Our target was the VapC family toxin of a type II toxin-antitoxin system from Caldilinea sp., and the binder was a nanobody, numbered straight along the chain shown.

Target sequence: MIYLDTSALVAYYVPEPLSDIAQERLLAASAVMVSELAQIEFFSALALRQRLGHLSLSDAQRVATLFASHLAQGLYISLHLSSAVYQQAQMYIRRFDLAVKAPDALHLATAAFAQAPLVTADRQLARNAELLDIPCELLSP

Starting binder sequence: EVQLVESGGGVVQPGGSLRLSCVASRISDNLGNVAWYRQTPGNQRDWLATISILDDTKYADSVKGRFTVSRDNAKNTVYLQMNSLRPEDTALYYCRDDFLGYWGQGTLVTVSS

A model of the two together, with the target as the first chain:
């Protein structure tokens, strides 16, 4: 079982160099978890790509509809962010020795509480997971 | 678990053409990444072609230039257009979506003179 951050979701649904690797990893997992944070960040990432002209409106809508249908069909385990997750994310940041932004700290804490390795395409997040002894897999060529 | 349904197989002479179709068994299920495979008796399924969520395509060397995968979003259908068919293309053909199901029964293509 694995926990995906938003960068891993984008790699799977939006064609890019990491898409094949993301596909292989998702298909190999017994269960795939996405937090409510990763879900809204994913739709925000589609909106940004559309505003920048990197996706057409129709393509952004197709991808959004597909992801929403996968959520509705129960193909992902959707995770709620508890107060304990927010507190743990705060503790990661309050070390003041990691380059960790608030969304990143929430992803790290969520993966840790879910007891699932974090799968990400973000190198800095993967490095922070390593420094925090949180199991992590970096999607890379 | 949702199955994909293949159709369009049949008997055709060498050099002929067929178009296979792939739909989800439930109308509400949207096709994402879809791949086509074929299987001959006693062998494992061979990958032939993939169409991604946003219509990028890839092909196995054995079919490149002869087979074309495509999608019709309005019909929620994926097609495999097979041209210049050869006796070696005789097989049971399957489609598969990343999330939407088991292997179905497939559709039989027979290429014979």
């Amino acid at each position: 079982m694995i926990y995906l951050d938003t960068s891993a979701l984008v790699a799977y649904y939006v064609p890019e160099p990491l898409s094949d690797i993301a596909q292989e990893r998702l298909l190999a997992a017994s269960a795939v978890m996405v937090s409510e944070l990763a879900q809204i960040e994913f739709f925000s990432a589609l909106a940004l790509r559309q505003r920048l002209g990197h996706l057409s409106l129709s393509d952004a809508q197709r991808v959004a509809t597909l992801f929403a249908s996968h959520l509705a069909q129960g193909l992902y385990i959707s995770l709620h962010l508890s107060s304990a997750v927010y507190q743990q994310a705060q503790m990661y940041i309050r070390r003041f020795d990691l380059a960790v932004k608030a969304p990143d700290a929430l992803h790290l804490a969520t993966a840790a509480f879910a007891q699932a390795p974090l799968v990400t395409a973000d190198r800095q997040l993967a490095r922070n997971a390593e420094l925090l002894d949180i199991p992590c897999e970096l999607l890379s060529p | 678990e949702v199955q994909l349904v293949e159709s369009g197989g049949g008997v055709v002479q060498p050099g002929g053409s067929l178009r296979l179709s792939c739909v989800a068994s439930r109308i509400s299920d949207n096709l994402g990444n879809v791949a086509w495979y074929r299987q001959t008796p006693g062998n494992q399924r061979d990958w032939l072609a993939t169409i991604s969520i946003l219509d990028d395509t890839k092909y196995a060397d054995s079919v490149k230039g002869r087979f074309t995968v495509s999608r019709d979003n309005a019909k929620n259908t994926v097609y495999l257009q097979m041209n210049s068919l050869r006796p070696e293309d005789t097989a049971l053909y399957y489609c598969r979506d990343d999330f939407l199901g088991y292997w179905g029964q497939g559709t039989l293509v027979t290429v014979s003179s």

Every structure and every binding effect I describe was computed; nobody has measured any of them.

The first round changed two neighbours in CDR2, I53L/L54F. In the starting model, the binder's Ile53 packed against the target's Tyr13 and Leu66, and its backbone hydrogen-bonded to Arg62. Leu54 sat against Pro15, Asp59 and Val63. Against the starting design, the I53L/L54F variant was predicted to lose heavily on affinity, so the start stayed our best design so far. The model could not settle on a dependable placement for the variant. Phenylalanine is bulkier than leucine and may not have fitted that spot, though the pair can't be separated.

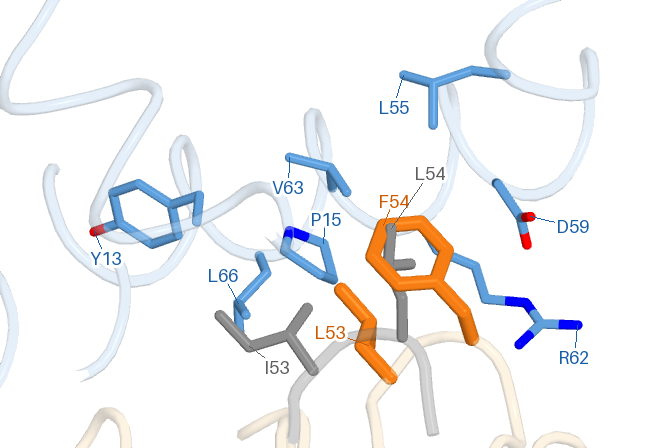
Close-up of I53L/L54F, with the old side chains in gray, the new ones in orange, and target residues including Tyr13, Pro15, Val63 and Leu66 in blue. In every panel, a dashed line is a polar contact in that particular model; only those that persist from model to model count as bonds in the text.

Round two combined L54V/D56G/F99Y. Leu54 had the contacts I just described, and Asp56, also in CDR2, rested on Pro15. Phe99, in CDR3, packed against Tyr12, His70 and Leu75. As a result of L54V/D56G/F99Y, predicted affinity toward the target was lost, and by a wide margin; the start carried on. Again there was no binding arrangement to trust. Valine is smaller than leucine and glycine has no side chain, so lost contact surface in CDR2 is a plausible reason.

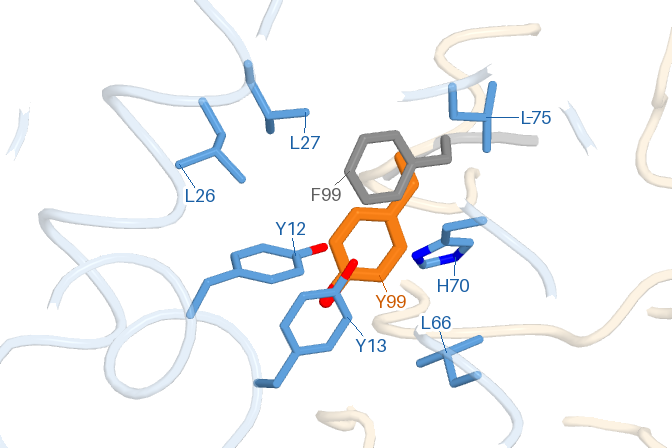
Close-up of F99Y, the variant laid onto the earlier design's pose, near the target's Tyr12, His70 and Leu75.

Round three was a single change, D29F in CDR1. Asp29 hydrogen-bonded to the target's Gln73, on a helix. Given D29F, the binder was predicted to bind the target much worse, and we kept the starting design. The model gave no reliable pose. Phenylalanine's side chain cannot hydrogen-bond as aspartate's does, and in this version of the binder nothing seems to have made up for that.

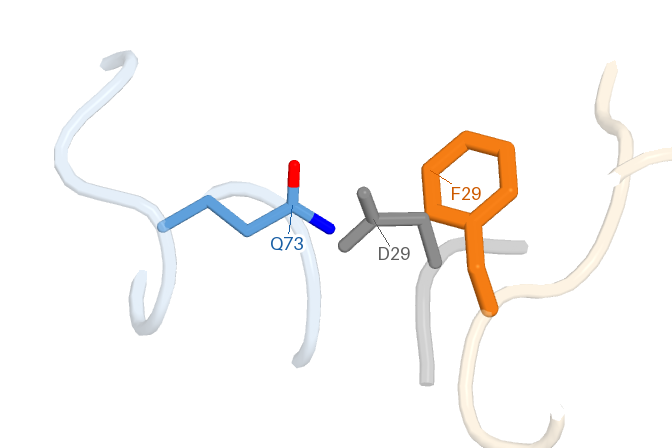
Close-up of D29F beside the target's Gln73.

Round four was K58W, at the end of CDR2. Lys58 formed a salt bridge with the target's Asp20. The interaction made by the K58W variant was predicted to lose a great deal of strength against the best design so far, which stayed as it was. No credible placement came out. Tryptophan is uncharged, so it could not have replaced that salt bridge, and this time no other change shared the blame.

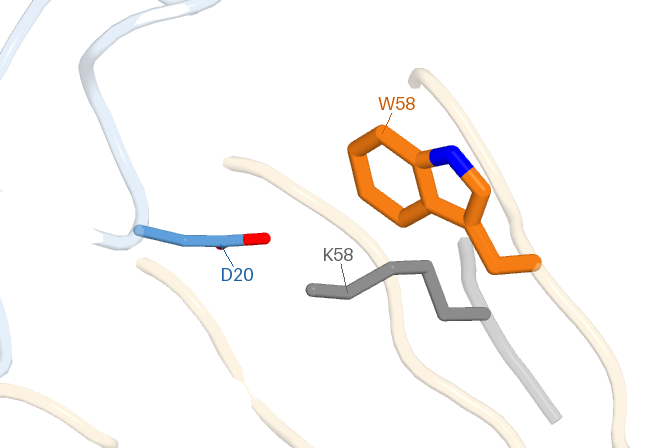
Close-up of K58W beside the target's Asp20.

Round five paired L31H/I53H. Leu31, in CDR1, made only slight contact with Leu66, the same target residue that Ile53 packed against. With L31H/I53H introduced, the predicted verdict for binding was severe impairment, and the start remained in place. The modelled complex was too uncertain to read contacts from. Histidine is more polar than leucine or isoleucine, which probably suits the greasy surface of Leu66 less well.

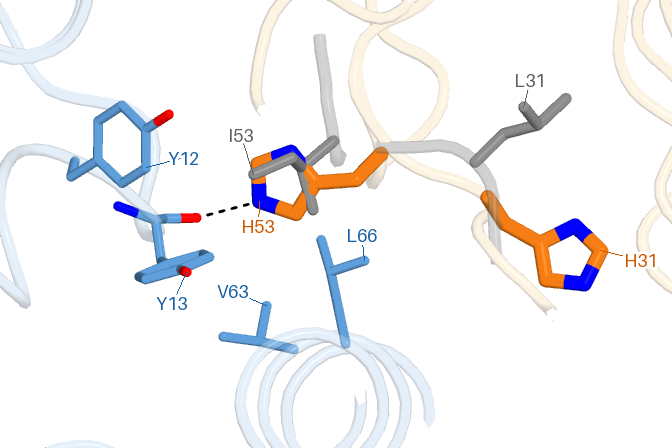
Close-up of L31H/I53H, with the target's Tyr12, Tyr13, Val63 and Leu66.

Round six was L54G/D98L/F99Y. Leu54 and Phe99 were as before. Asp98, in CDR3, hydrogen-bonded to Tyr12 and Gln23 and also packed against Gln23 and Leu27. Against the best design so far, the L54G/D98L/F99Y variant lost badly on predicted affinity and was dropped. It had no pose we could rely on. Glycine stripped away the whole side chain at 54 and leucine could not keep Asp98's hydrogen bonds; either may have hurt.

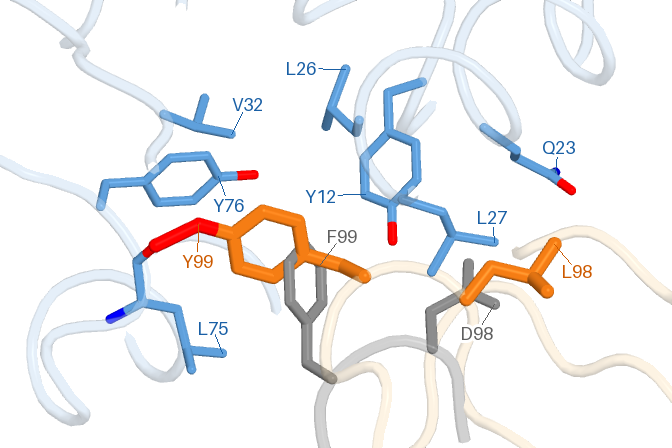
Close-up of D98L/F99Y, with target residues including Tyr12, Gln23, Leu27 and Leu75.

Round seven was S28M/I53L/F99Y. Ser28, in CDR1, only brushed Gln73, while Ile53 and Phe99 held their usual places. As a result of S28M/I53L/F99Y, predicted affinity was lost, again by a large margin, and the starting design went forward. The model offered no firm pose. Leucine is as greasy as isoleucine and tyrosine keeps the aromatic ring, so simple chemistry doesn't explain a drop of this size.

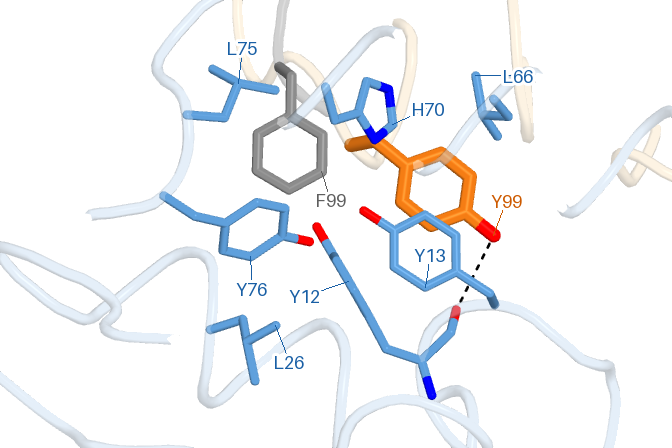
Close-up of F99Y, with target residues including Tyr12, His70 and Leu75.

Round eight was D56Y on its own. Asp56 rested against Pro15, which lies in a loop of the target. Given D56Y, the binder was predicted to bind the target better, a plain gain, so Tyr56 was carried forward in the new best design so far. The new side chain still packed against Pro15. The likely reason is that an aromatic ring offers proline a broader, greasier surface than a charged aspartate does.

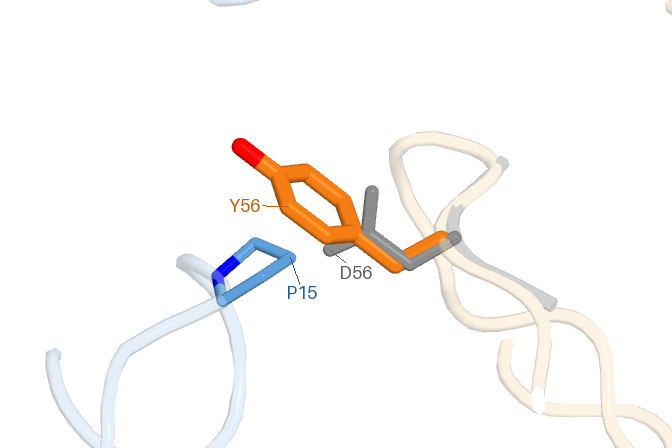
Close-up of D56Y against the target's Pro15.

Round nine went back to CDR2 with S52A/I53L. Ser52 lay at the edge of Pro15. Ile53 now packed against Tyr12 as well as Tyr13 and Leu66, and kept its backbone hydrogen bond to Arg62. The interaction made by the S52A/I53L variant was predicted to lose much of its strength against the best design so far, so the Tyr56 design stayed. No trustworthy pose emerged. Both changes are small, and the contacts don't tell us why they cost so much.

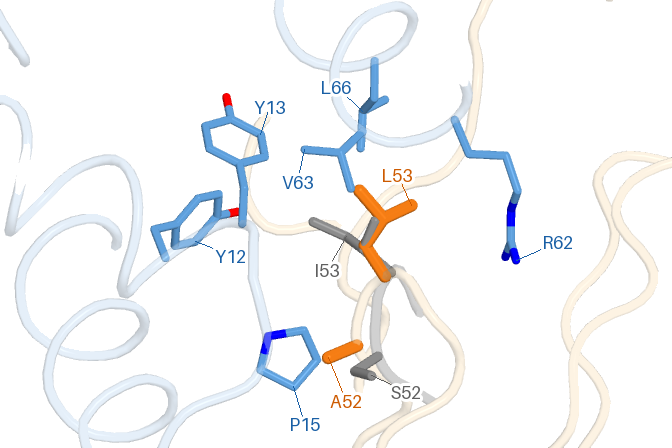
Close-up of S52A/I53L, with target residues including Tyr13, Pro15, Arg62 and Leu66.

Round ten rewrote three neighbours in CDR3, D98L/F99H/L100F. Asp98 hydrogen-bonded to Tyr12 and Gln23, and packed against both and Leu27. Phe99 packed against Tyr12, Leu26, His70 and Leu75. Leu100 had no steady contact with the target. With D98L/F99H/L100F introduced, the predicted verdict for binding was a large improvement, and all three were carried forward. Leu98 packed against Gln23, His99 hydrogen-bonded to Tyr12 while packing on it and His70, and Phe100 reached His70, Gln73 and Leu75. The binder's Asn33 also picked up a hydrogen bond to Gln23, though Ile53 let go of Tyr13. Phe100's new aromatic surface may have helped, but the three changes came together and can't be ranked.

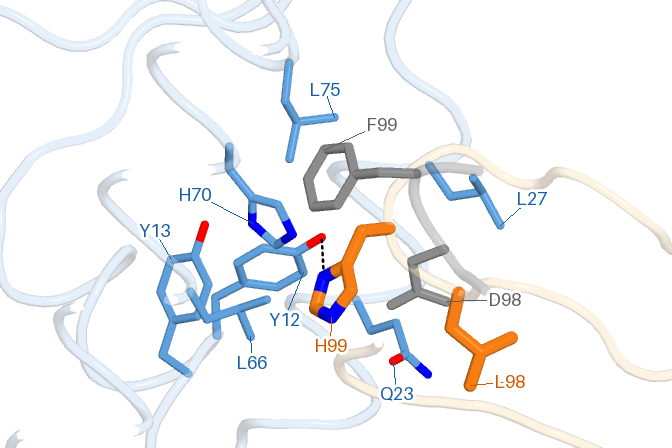
Close-up of D98L/F99H, with target residues including Tyr12, Gln23, His70 and Leu75.

Round eleven was L54K/F100Y. Leu54 still sat against Pro15, Asp59 and Val63, and Phe100 against His70, Gln73 and Leu75. Against the best design so far, the L54K/F100Y variant lost by a wide margin on predicted affinity, and the round-ten design stayed. Its pose was not dependable. Lysine brings a charge to a place where leucine had packed on Pro15 and Val63, which is a reasonable suspect, but F100Y could have contributed.

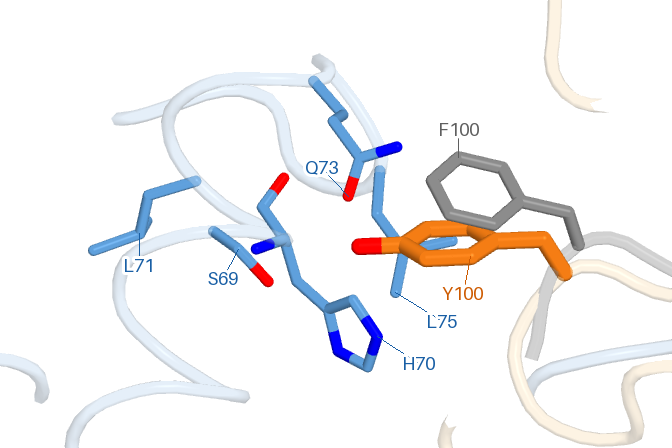
Close-up of F100Y, the variant laid onto the earlier design's pose, near the target's His70, Gln73 and Leu75.

Round twelve brought back D29F, now joined to L98M. Asp29 hydrogen-bonded to Gln73, and Leu98 packed against Gln23. As a result of D29F/L98M, predicted affinity was plainly gained, and both changes were carried forward. Phe29 now packed against Gln73, Met98 stayed on Gln23, and Ser28's backbone gained a hydrogen bond to Gln73. That new bond may have offset the one Asp29 gave up. D29F had failed alone on the starting design, so its value seems to depend on its surroundings, on L98M, or on both.

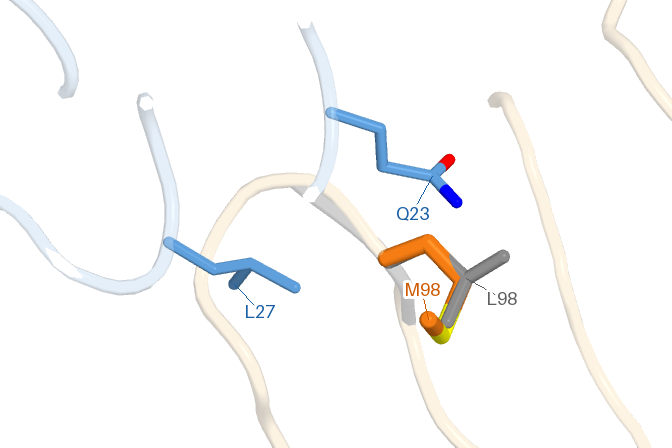
Close-up of L98M beside the target's Gln23 and Leu27.

Round thirteen was R96V/F100M, both in CDR3. Arg96 was only marginally in touch with Leu27, while Phe100 packed against Gln73 and Leu75. Given R96V/F100M, the binder was predicted to bind the target much worse, and the round-twelve design stayed. This time there was a pose to read. Val96 had no steady contact, and Met100 packed against His70 and Leu75 but no longer Gln73. Some contacts appeared elsewhere, but the hydrogen bonds from Ser28's backbone to Gln73 and from Asn33 to Gln23 were gone, which may account for part of the loss.

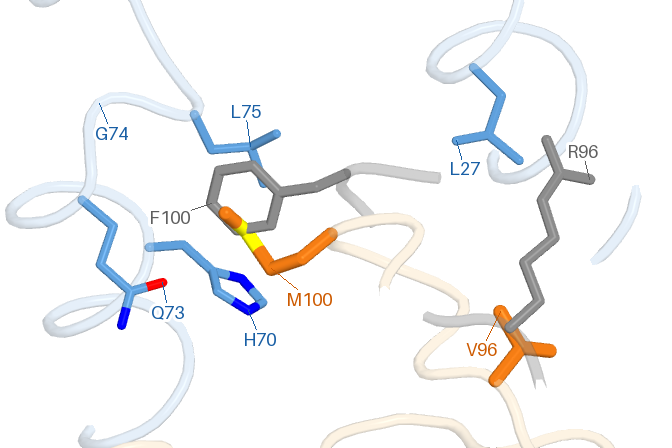
Close-up of R96V/F100M, with target residues including Leu27, His70, Gln73 and Leu75.

Round fourteen was L31E alone. Leu31 made light contact with Leu66. The interaction made by the L31E variant was predicted to be far weaker than that of the best design so far, which was kept. The model could not place it with confidence. A negative charge next to a greasy leucine is a poor match, and that is the likeliest reason.

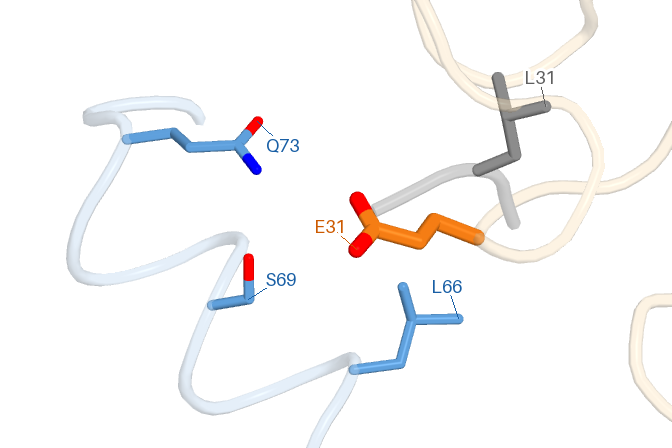
Close-up of L31E, with the target's Leu66, Ser69 and Gln73.

Round fifteen was S28R/F29L/Y56M. Ser28 hydrogen-bonded to Gln73 through its backbone, Phe29 packed against the same glutamine, and Tyr56 packed against Pro15. With S28R/F29L/Y56M introduced, the predicted verdict for binding was severe impairment, and nothing was carried forward. There was no solid pose to examine. Two aromatic rings went at once, which may have mattered, but S28R can't be ruled out.

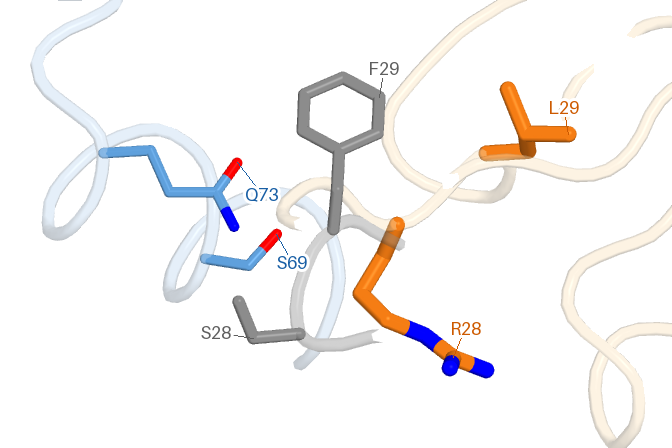
Close-up of S28R/F29L, the variant laid onto the earlier design's pose, near the target's Ser69 and Gln73.

Round sixteen was Y56W/F100M. Tyr56 packed against Pro15, and Phe100 against Gln73 and Leu75. Against the best design so far, the Y56W/F100M variant lost heavily on predicted affinity, so the round-twelve design stood. Trp56 still packed against Pro15, whereas Met100 kept Leu75 but lost Gln73. Losing the ring at 100 may have contributed, yet the contacts alone hardly explain so large a drop.

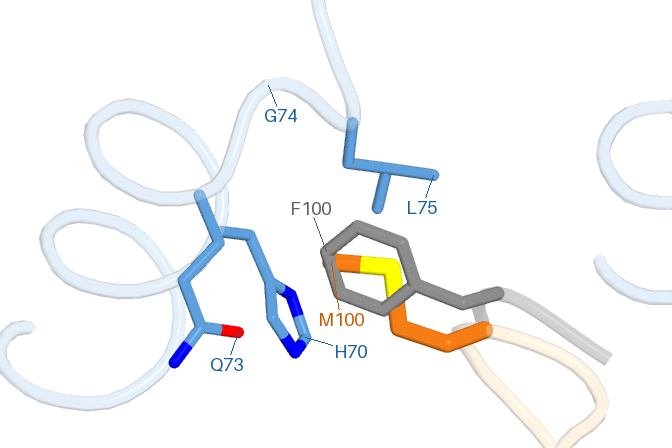
Close-up of F100M, with the target's His70, Gln73, Gly74 and Leu75.

That left the round-twelve design as the overall best, predicted to bind far better than the start. It carries D29F/D56Y/D98M/F99H/L100F.

Final binder sequence: EVQLVESGGGVVQPGGSLRLSCVASRISFNLGNVAWYRQTPGNQRDWLATISILDYTKYADSVKGRFTVSRDNAKNTVYLQMNSLRPEDTALYYCRDMHFGYWGQGTLVTVSS

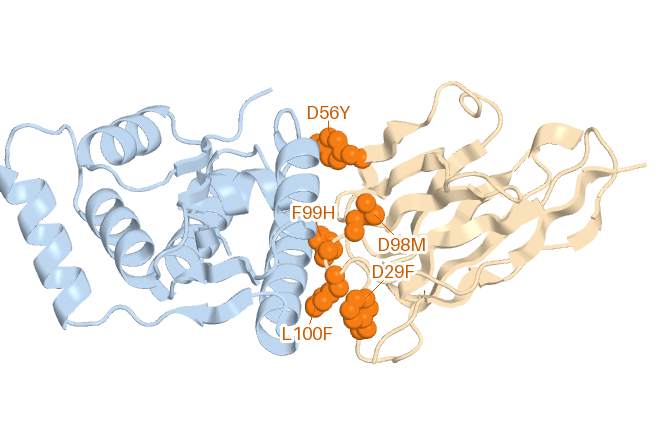
The whole final complex, with the target in pale blue, the binder in pale orange, and the side chains that differ from the start as orange spheres.

So what does this target want from a binder, as far as the predictions go? In CDR2, they favor an aromatic residue at 56 against Pro15. Tyrosine is the one supported on its own; tryptophan kept the contact but lost alongside F100M. They favor leucine at 54, against Pro15, Asp59 and Val63, and isoleucine at 53, near Leu66. Every replacement tried at those two positions lost, though always in company. Position 58 wants a positive charge for Asp20, since K58W failed alone. Asp55 forms a salt bridge with Arg62 in the final model; it was never changed, so keeping it is the cautious choice.

In CDR3, the favored set is methionine at 98 on Gln23, histidine at 99 by Tyr12 and His70, and phenylalanine at 100 on Gln73 and Leu75. They arrived in groups, so treat them as a set. Tyrosine and methionine at 100 both lost, each time with a partner change.

In CDR1, phenylalanine at 29 was favored only in the later setting, and leucine at 31 should stay: glutamate lost there alone, and histidine lost in company. The things to avoid, then, are charge beside Leu66, loss of the positive charge facing Asp20, and the assumption that a change which fails in one version of a binder must fail in the next.